# Reshaping a minibinder for a MarR family repressor

The target is a MarR family transcriptional regulator from Eubacteriales, the 2-MHQ and catechol-resistance regulon repressor. The starting design is a 68-residue minibinder that lays two helices against it. All structures and binding effects here are computed, not measured, and may be mistaken.

Target sequence: MIELKLIIGLNRTVNKINRKTAFLCKQNGLTLSQFAVLEALYHKGDMSVGSVKDSILSTDGTIPVVVGNLVKNGFITKRKASNDKRSNILSLTEKGRDIIKKVYPMNEKLIVEELARLKDYEKEELLRLLKKLGS

Starting design: SRNMSKEGKKILRNLKKKIKKTFDRIEELFIEAKKGPDDKIKKQIKKAIKRLFQLNFEYDEKLATLSN

Co-folded model of the target and the binder:
């Protein structure tokens, strides 16, 4: 069944990349979930906790723990939103910005190497198909 | 890795069991979907695939943090 073969293939590819990223993160004192939060803040700027939760895959009630540990370790700050005191806004600290600036390019190289077996036109076609499936 | 604790190995085995169960569930749902169009089955497939990817993410995180 082609649909199941496609899901198995996608799962294997994502898992292979995530495993490499998780070990890279560990070597730099981060969990994969911590890296995902820092990456989101780095690229999108300050975000509510709810927006971060929606943007990453970690879901077993781990976001409060991940955020708490990032605050404790000095990588982010958390503050109440001025317009909604039930909403918390997360911001990178200088320490958080420094670690993501170090780790993000290393992860980018891992991804480039993993996808290097595809020709450029194959990467473009895969991206088109993935966008079609995600719409 | 032989440097992982007994508790760490158990956590990873339990996650692997959940991943296998989720794969088996996805296969069952695709078989059911072949019996005819069903929006409830389509929603269950999407949910099961999301859970599979979440479990794999958790496994890879735990593998990295529990290995030494």
């Amino acid at each position: 069944m082609i649909e199941l073969k496609l899901i198995i293939g996608l799962n294997r590819t994502v898992n292979k990349i995530n495993r490499k990223t998780a070990f890279l993160c560990k070597q730099n004192g981060l969990t994969l979930s911590q890296f995902a939060v820092l990456e989101a803040l780095y690229h999108k700027g300050d975000m509510s906790v709810g927006s971060v939760k929606d943007s990453i895959l970690s879901t077993d009630g781990t976001i409060p723990v991940v955020v708490g540990n990032l605050v404790k370790n000095g990588f982010i700050t958390k503050r109440k939103a001025s317009n909604d005191k039930r909403s918390n806004i997360l911001s990178l600290t200088e320490k958080g910005r420094d670690i993501i600036k170090k780790v993000y390019p290393m992860n980018e190289k891992l991804i480039v190497e993993e996808l290097a077996r595809l020709k450029d036109y194959e990467k473009e076609e895969l991206l088109r198909l993935l966008k079609k499936l995600g719409s | 890795s032989r440097n992982m604790s007994k508790e760490g190995k158990k956590i990873l085995r339990n996650l692997k069991k959940k991943i296998k169960k989720t794969f088996d569930r996805i296969e069952e749902l695709f078989i059911e979907a072949k019996k005819g169009p069903d929006d409830k089955i389509k929603k269950q497939i999407k949910k099961a695939i999301k859970r599979l990817f979440q479990l794999n993410f958790e496994y890879d995180e735990k593998l990295a943090t529990l290995s030494n």

In the binder's first helix, Phe23, Glu27, Phe30 and Lys34 cover the target's N-terminal stretch. In the second, Ile49, Leu52, Phe53 and Asn56 follow the target from Ile7 to Val14, while Phe57 and Glu61 reach target Leu32 and Ser33. Binder Asp60, Leu63, Ala64 and the loop residue Ser67 continue along the target from Asn18 to Lys26.

Each design below is made from the best one so far, the incumbent, and compared with it.

## 1. D60N

D60N: probably a better binder, by prediction. Binder Asp60 lies against target Asn18 and Arg19, forming a salt bridge with the arginine. Asn60 keeps that packing and trades the bridge for hydrogen bonds to target Asn15 and Arg19. An amide both donates and accepts hydrogen bonds, which may suit this polar patch. This design becomes the incumbent.

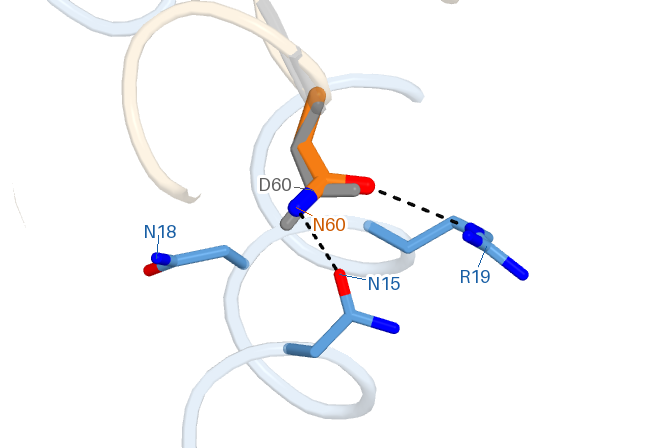
D60N beside target Asn15, Asn18 and Arg19, with the old side chain gray, the new one orange and target residues blue. Only one of the repeated predictions is pictured each time, with dashes for its possible hydrogen bonds; the text goes by what most predictions agree on, which may be fewer bonds.

## 2. A64Y

Predicted binding under A64Y is impaired. Binder Ala64, late in the second helix, rests on target Ala22 and hydrogen-bonds through its backbone to Lys26. Tyrosine keeps both and adds packing against target Arg19, Phe23 and Lys26. The extra contact does not pay, perhaps because a large ring fits awkwardly where the chains run close. Alanine stays.

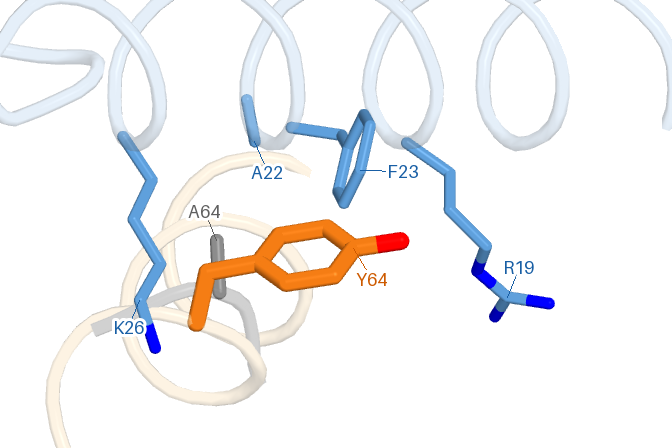
A64Y with target Arg19, Ala22, Phe23 and Lys26.

## 3. F53I and N68Q

Set against the incumbent, the variant with F53I and N68Q is far inferior in predicted binding. Binder Phe53 had covered target Leu10, Asn11 and Val14, while terminal Asn68 only grazed target Lys26. The variant cannot be placed reliably on the target. Losing the ring is the likelier cause, though the changes are not separated. Neither is kept.

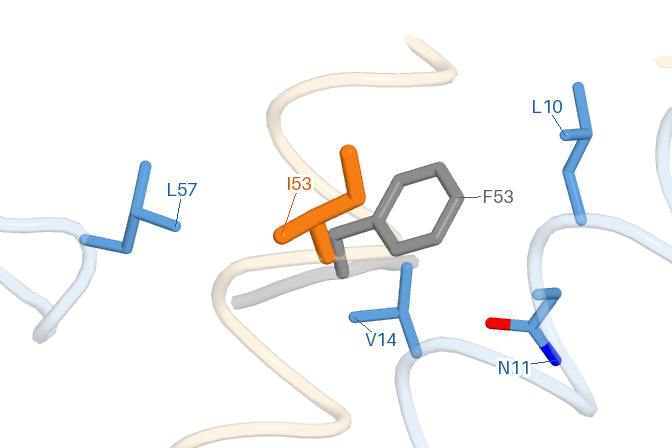
F53I with target Leu10, Asn11, Val14 and Leu57.

## 4. D38S and N56S

The thing to know about D38S with N56S is that the pair strengthens the predicted interaction. Binder position 38, in the loop between the helices, has no lasting target contact before or after. At binder position 56, the smaller serine keeps asparagine's hydrogen bond to target Asn11. These contacts do not explain the gain. Both changes carry forward.

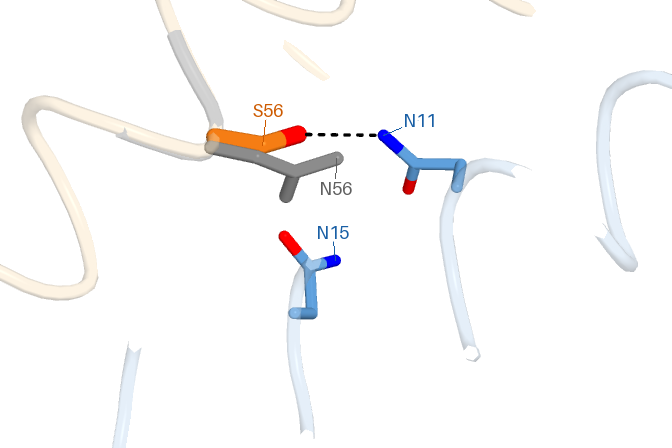
N56S with target Asn11 and Asn15.

## 5. E27P

E27P: a worse binder, the prediction suggests. Binder Glu27 leans on target Leu4, and so does proline. The cost plausibly lies within the binder's first helix, since proline lacks the backbone NH needed for helical hydrogen bonding. Glutamate stays.

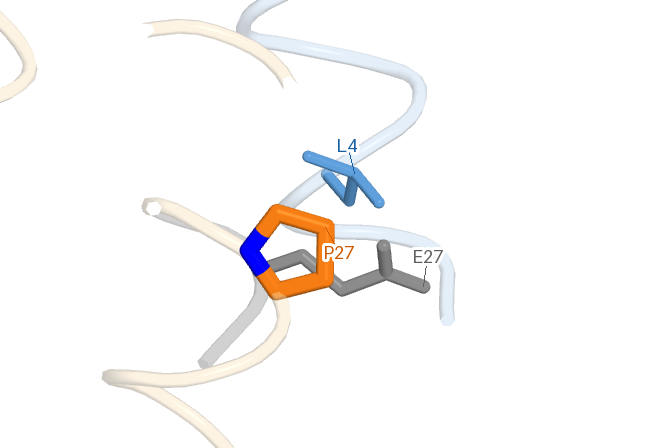
E27P with target Leu4.

## 6. A64D

Modelled binding under A64D is greatly impaired. Binder Ala64 touches target Ala22 and Phe23. Aspartate keeps the Ala22 contact and the backbone bond to target Lys26, but hydrogen-bonds to the backbone of Phe23 instead of packing against it. Elsewhere, binder Phe30 loses target Leu4, and binder Leu63 loses target Arg19. Stripping water from a charge in this close seam may cost more than the new bond returns. The change is dropped.

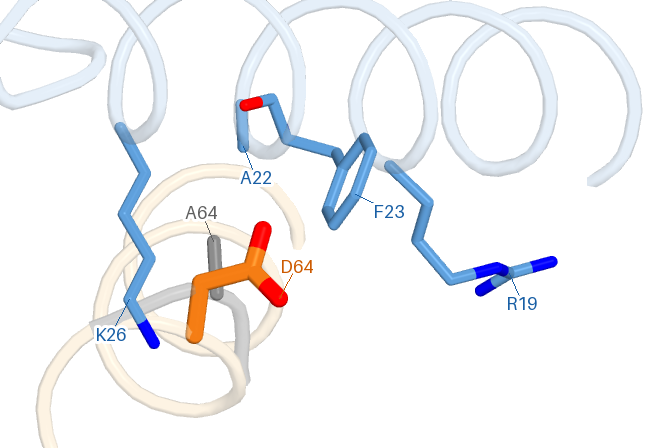
A64D with target Arg19, Ala22, Phe23 and Lys26.

## 7. F23M, E28K, P37D and F57W

Beside the incumbent, the variant with F23M, E28K, P37D and F57W is about equal in computed binding. Binder Phe23 had rested on target Ile8 and Asn11, whereas methionine only brushes Asn11. Binder positions 28 and 37 remain off the interface. Trp57 keeps phenylalanine's packing against target Leu32, Leu57 and Ser58, adds Asn18 and Ala36, and hydrogen-bonds to Ser33. A larger aromatic seems to fit, although gains and losses could be cancelling. The incumbent stands.

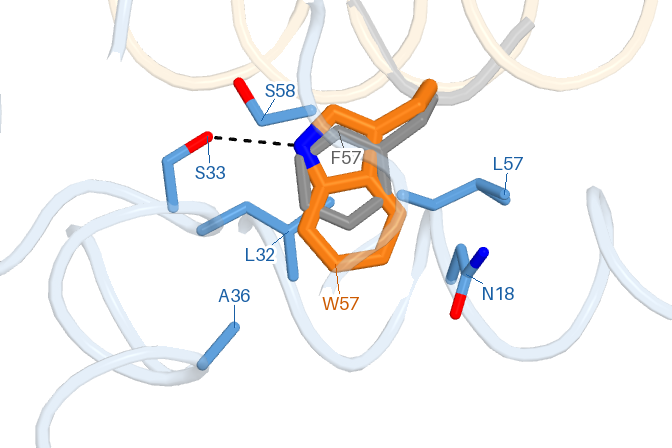
F57W with target Asn18, Leu32, Ser33, Ala36, Leu57 and Ser58.

## 8. F30L, I49L, N60F and E61N

Together, F30L, I49L, N60F and E61N leave the predicted interaction about where it was. Binder Leu30 holds target Met1, Glu3 and Leu4 but gives up Ile7, which binder Leu49 still covers. Phe60 lies on target Asn15, Asn18 and Arg19 without asparagine's hydrogen bonds. Asn61 loses target Thr31 yet, like glutamate, bonds to the backbone of Leu32 and Ser33. Binder Leu63 leaves target Arg19, while a new salt bridge from binder Lys34 to target Glu3 may offset some losses. Nothing carries forward.

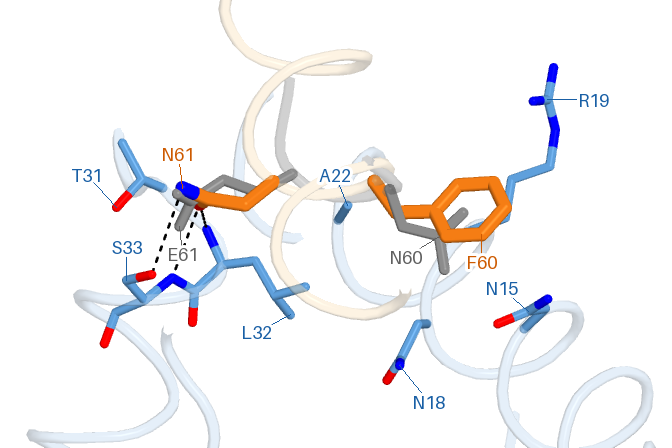
E61N and N60F with target Asn15, Asn18, Arg19, Ala22, Thr31, Leu32 and Ser33.

## 9. I26F, I49K, F53I and E61M

I26F, I49K, F53I and E61M: predicted to be a much worse binder. No dependable bound arrangement emerges, so only the old contacts offer clues. Binder Ile26 scarcely reached target Leu4, but the other changes put a charge beside target Ile7, take the ring off Leu10 and Val14, and remove the carboxylate bonded to Thr31, Leu32 and Ser33. Any of these could matter, and all are discarded.

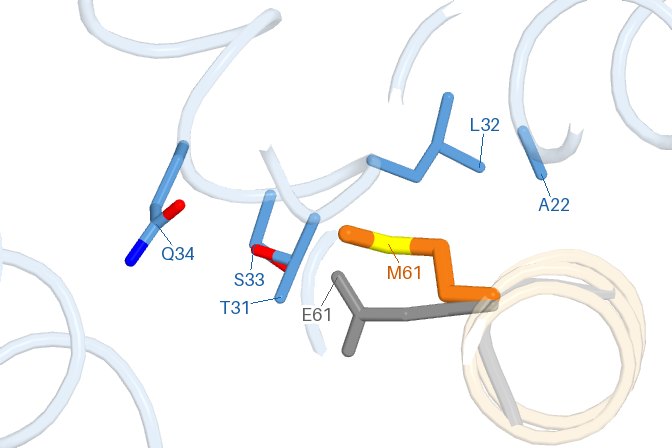
E61M, laid onto the earlier design's pose, with target Ala22, Thr31, Leu32, Ser33 and Gln34.

## 10. E27Y

Predicted binding under E27Y is preserved. Tyrosine keeps glutamate's contact with target Leu4 and extends to Met1, while binder Phe30 loses Leu4. Contact seems merely to be redistributed around the target's N-terminus. The incumbent keeps Glu27.

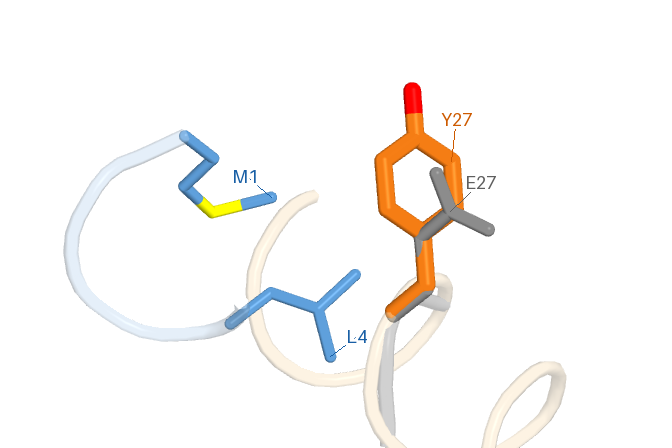
E27Y with target Met1 and Leu4.

## 11. R2L, F23I, K46R and N68T

The variant with R2L, F23I, K46R and N68T is set against the incumbent, and its computed binding is superior. Binder Arg2 had no stable contact, but Leu2 settles on target Phe23, a natural hydrophobic partner. The binder's own Phe23 had packed against target Ile8 and Asn11, whereas Ile23 only skims Leu4 and Ile8. Binder position 46 stays off the interface, position 68 still grazes target Lys26, and binder Phe30 loses target Ile7. Leu2 is a tempting explanation but is not tested alone. All four changes enter the new incumbent.

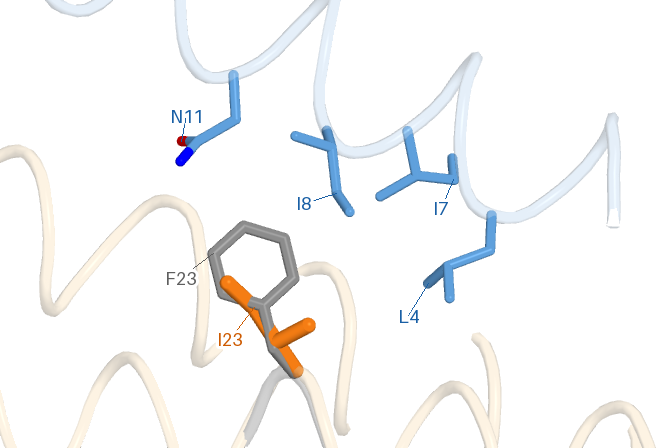
Binder F23I with target Leu4, Ile7, Ile8 and Asn11.

## 12. I23D and F57V

The thing to know about I23D with F57V is that the pair sharply weakens the predicted interaction. The binder's position on the target becomes uncertain. Binder Phe57 had spanned target Leu32, Ser33, Leu57 and Ser58, a reach that valine probably lacks. Asp23 also brings charge where isoleucine skimmed the target's hydrophobic Leu4 and Ile8. Either could contribute, and neither is kept.

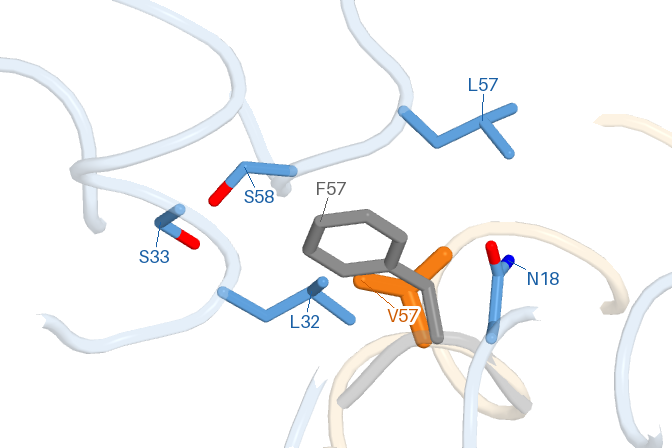
F57V, laid onto the earlier design's pose, with target Asn18, Leu32, Ser33, Leu57 and Ser58.

## 13. F53Q and E58R

F53Q with E58R: expected to be a far poorer binder. Where binder Phe53 covered target Leu10, Asn11 and Val14, glutamine only brushes Asn11 and Leu57. Arg58 loses glutamate's faint contact with target Thr59. Binder Ser56 and Asn60 gain hydrogen bonds to target Asn15, but these apparently cannot replace the hydrophobic packing. The incumbent remains.

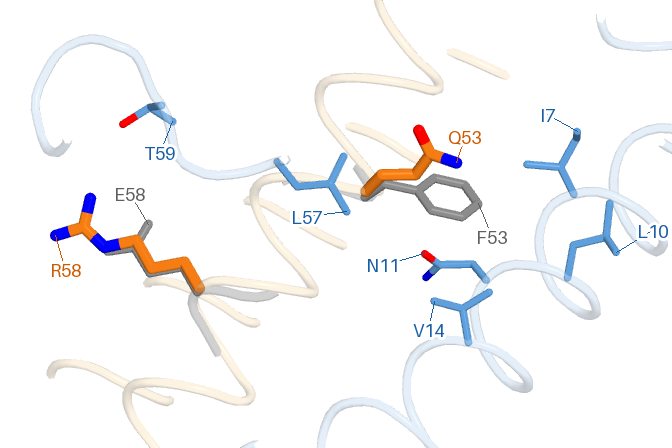
F53Q and E58R with target Ile7, Leu10, Asn11, Val14, Leu57 and Thr59.

## 14. I49E, E61G, A64S and S67T

Under I49E, E61G, A64S and S67T, predicted binding is severely impaired. Binder Glu49 sets a charge against target Ile7. Gly61 loses glutamate's hydrogen bonds to target Leu32 and Ser33 and may loosen the helix. Binder Ser64 and Thr67 keep their backbone bonds to target Lys26, but they, Leu2 and Leu63 all come off target Phe23. Binder Asn60 also loses its bond to target Arg19. New bonds from binder Glu58 to target Thr59 and Thr62 do not compensate. No single change can be blamed, and the set is dropped.

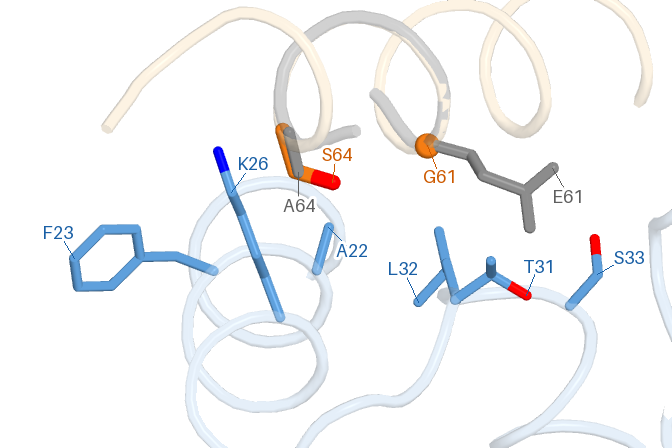
A64S and E61G with target Ala22, Phe23, Lys26, Thr31, Leu32 and Ser33.

## 15. E27K

Compared with the incumbent, the E27K variant is essentially indistinguishable in modelled binding. Lysine rests on target Leu4 just as glutamate does. With tyrosine also tolerated and proline penalized, binder position 27 appears to care more about helix geometry than charge. Glu27 stays.

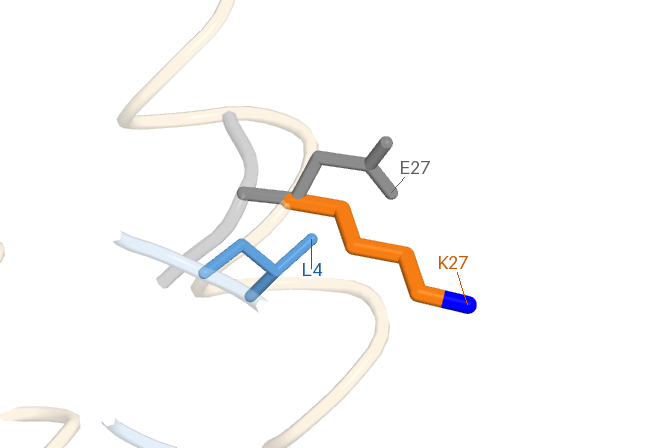
E27K with target Leu4.

## 16. L2K, F57L, E61K and A64E

Taken together, L2K, F57L, E61K and A64E greatly weaken the predicted interaction. No trustworthy placement is found. Binder positions 2 and 64, which touched target Phe23, both become charged, and position 57 loses its ring. Unlike glutamate, the Lys61 side chain cannot accept hydrogen bonds from the backbone of target Leu32 and Ser33. Each is a plausible liability, and none is retained.

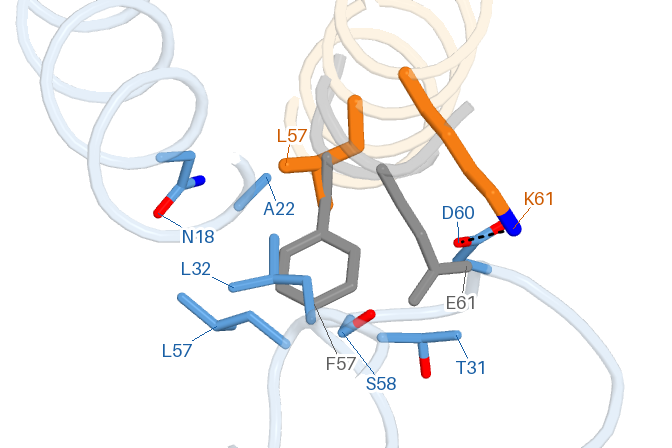
F57L and E61K, laid onto the earlier design's pose, with target Asn18, Ala22, Thr31, Leu32, Leu57, Ser58 and Asp60.

## 17. I31K, L52F, N60L and S67R

I31K, L52F, N60L and S67R: probably a much worse binder, by prediction. Binder Lys31 firms up a faint contact with target Met1, and Phe52 adds target Ile7 and Ile8 to Asn11. Binder Ile23 settles on target Leu4, and Lys34 pairs with target Glu3. However, Leu60 keeps its packing but loses the hydrogen bonds to target Asn15 and Arg19. Binder Arg67 and Leu2 come off target Phe23, while binder Phe30 and Leu63 lose target Leu4 and Arg19, respectively. Since design 8 tolerates a nonpolar residue at position 60, those lost bonds may not be the whole story. The incumbent holds.

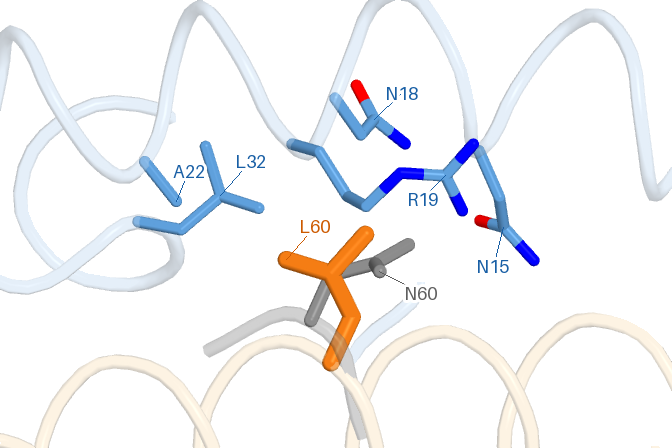
N60L with target Asn15, Asn18, Arg19, Ala22 and Leu32.

## What this target wants

The best overall is design 11, which carries R2L, F23I, D38S, K46R, N56S, D60N and N68T. It is predicted to bind far better than the start, with a confidently modelled interface.

Final design: SLNMSKEGKKILRNLKKKIKKTIDRIEELFIEAKKGPSDKIKKQIRKAIKRLFQLSFEYNEKLATLST

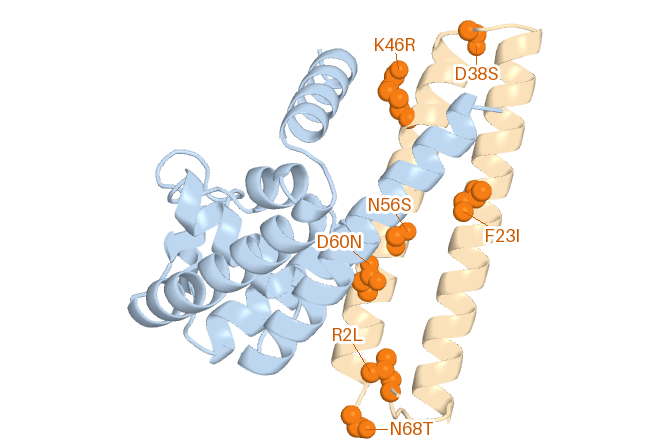
The final complex, with the target pale blue, the binder pale orange and side chains that differ from the start as orange spheres.

The predictions favor an interface carried mainly by the binder's second helix. They point to aromatics at position 53, over target Leu10 and Val14, and at 57, against target Leu32 and Leu57. Every design lacking either ring fares far worse, though always alongside other changes. Position 61 appears to need a hydrogen-bond acceptor, such as glutamate or asparagine, for the backbone of target Leu32 and Ser33.

Single changes give the clearest preferences: asparagine over aspartate at binder position 60, facing target Asn15 and Arg19, and small, nonpolar alanine over tyrosine or aspartate at 64. More tentatively, the predictions favor a hydrophobic residue at 49 against target Ile7, a small polar one at 56 for target Asn11, and nonpolar cover for target Phe23 from binder Leu2, Leu63 and Ala64.

Binder position 27 accepts either charge or a ring, but proline is disfavored. The predictions also argue against putting charges on the target's hydrophobic patches, and against assuming that more contact makes a better design.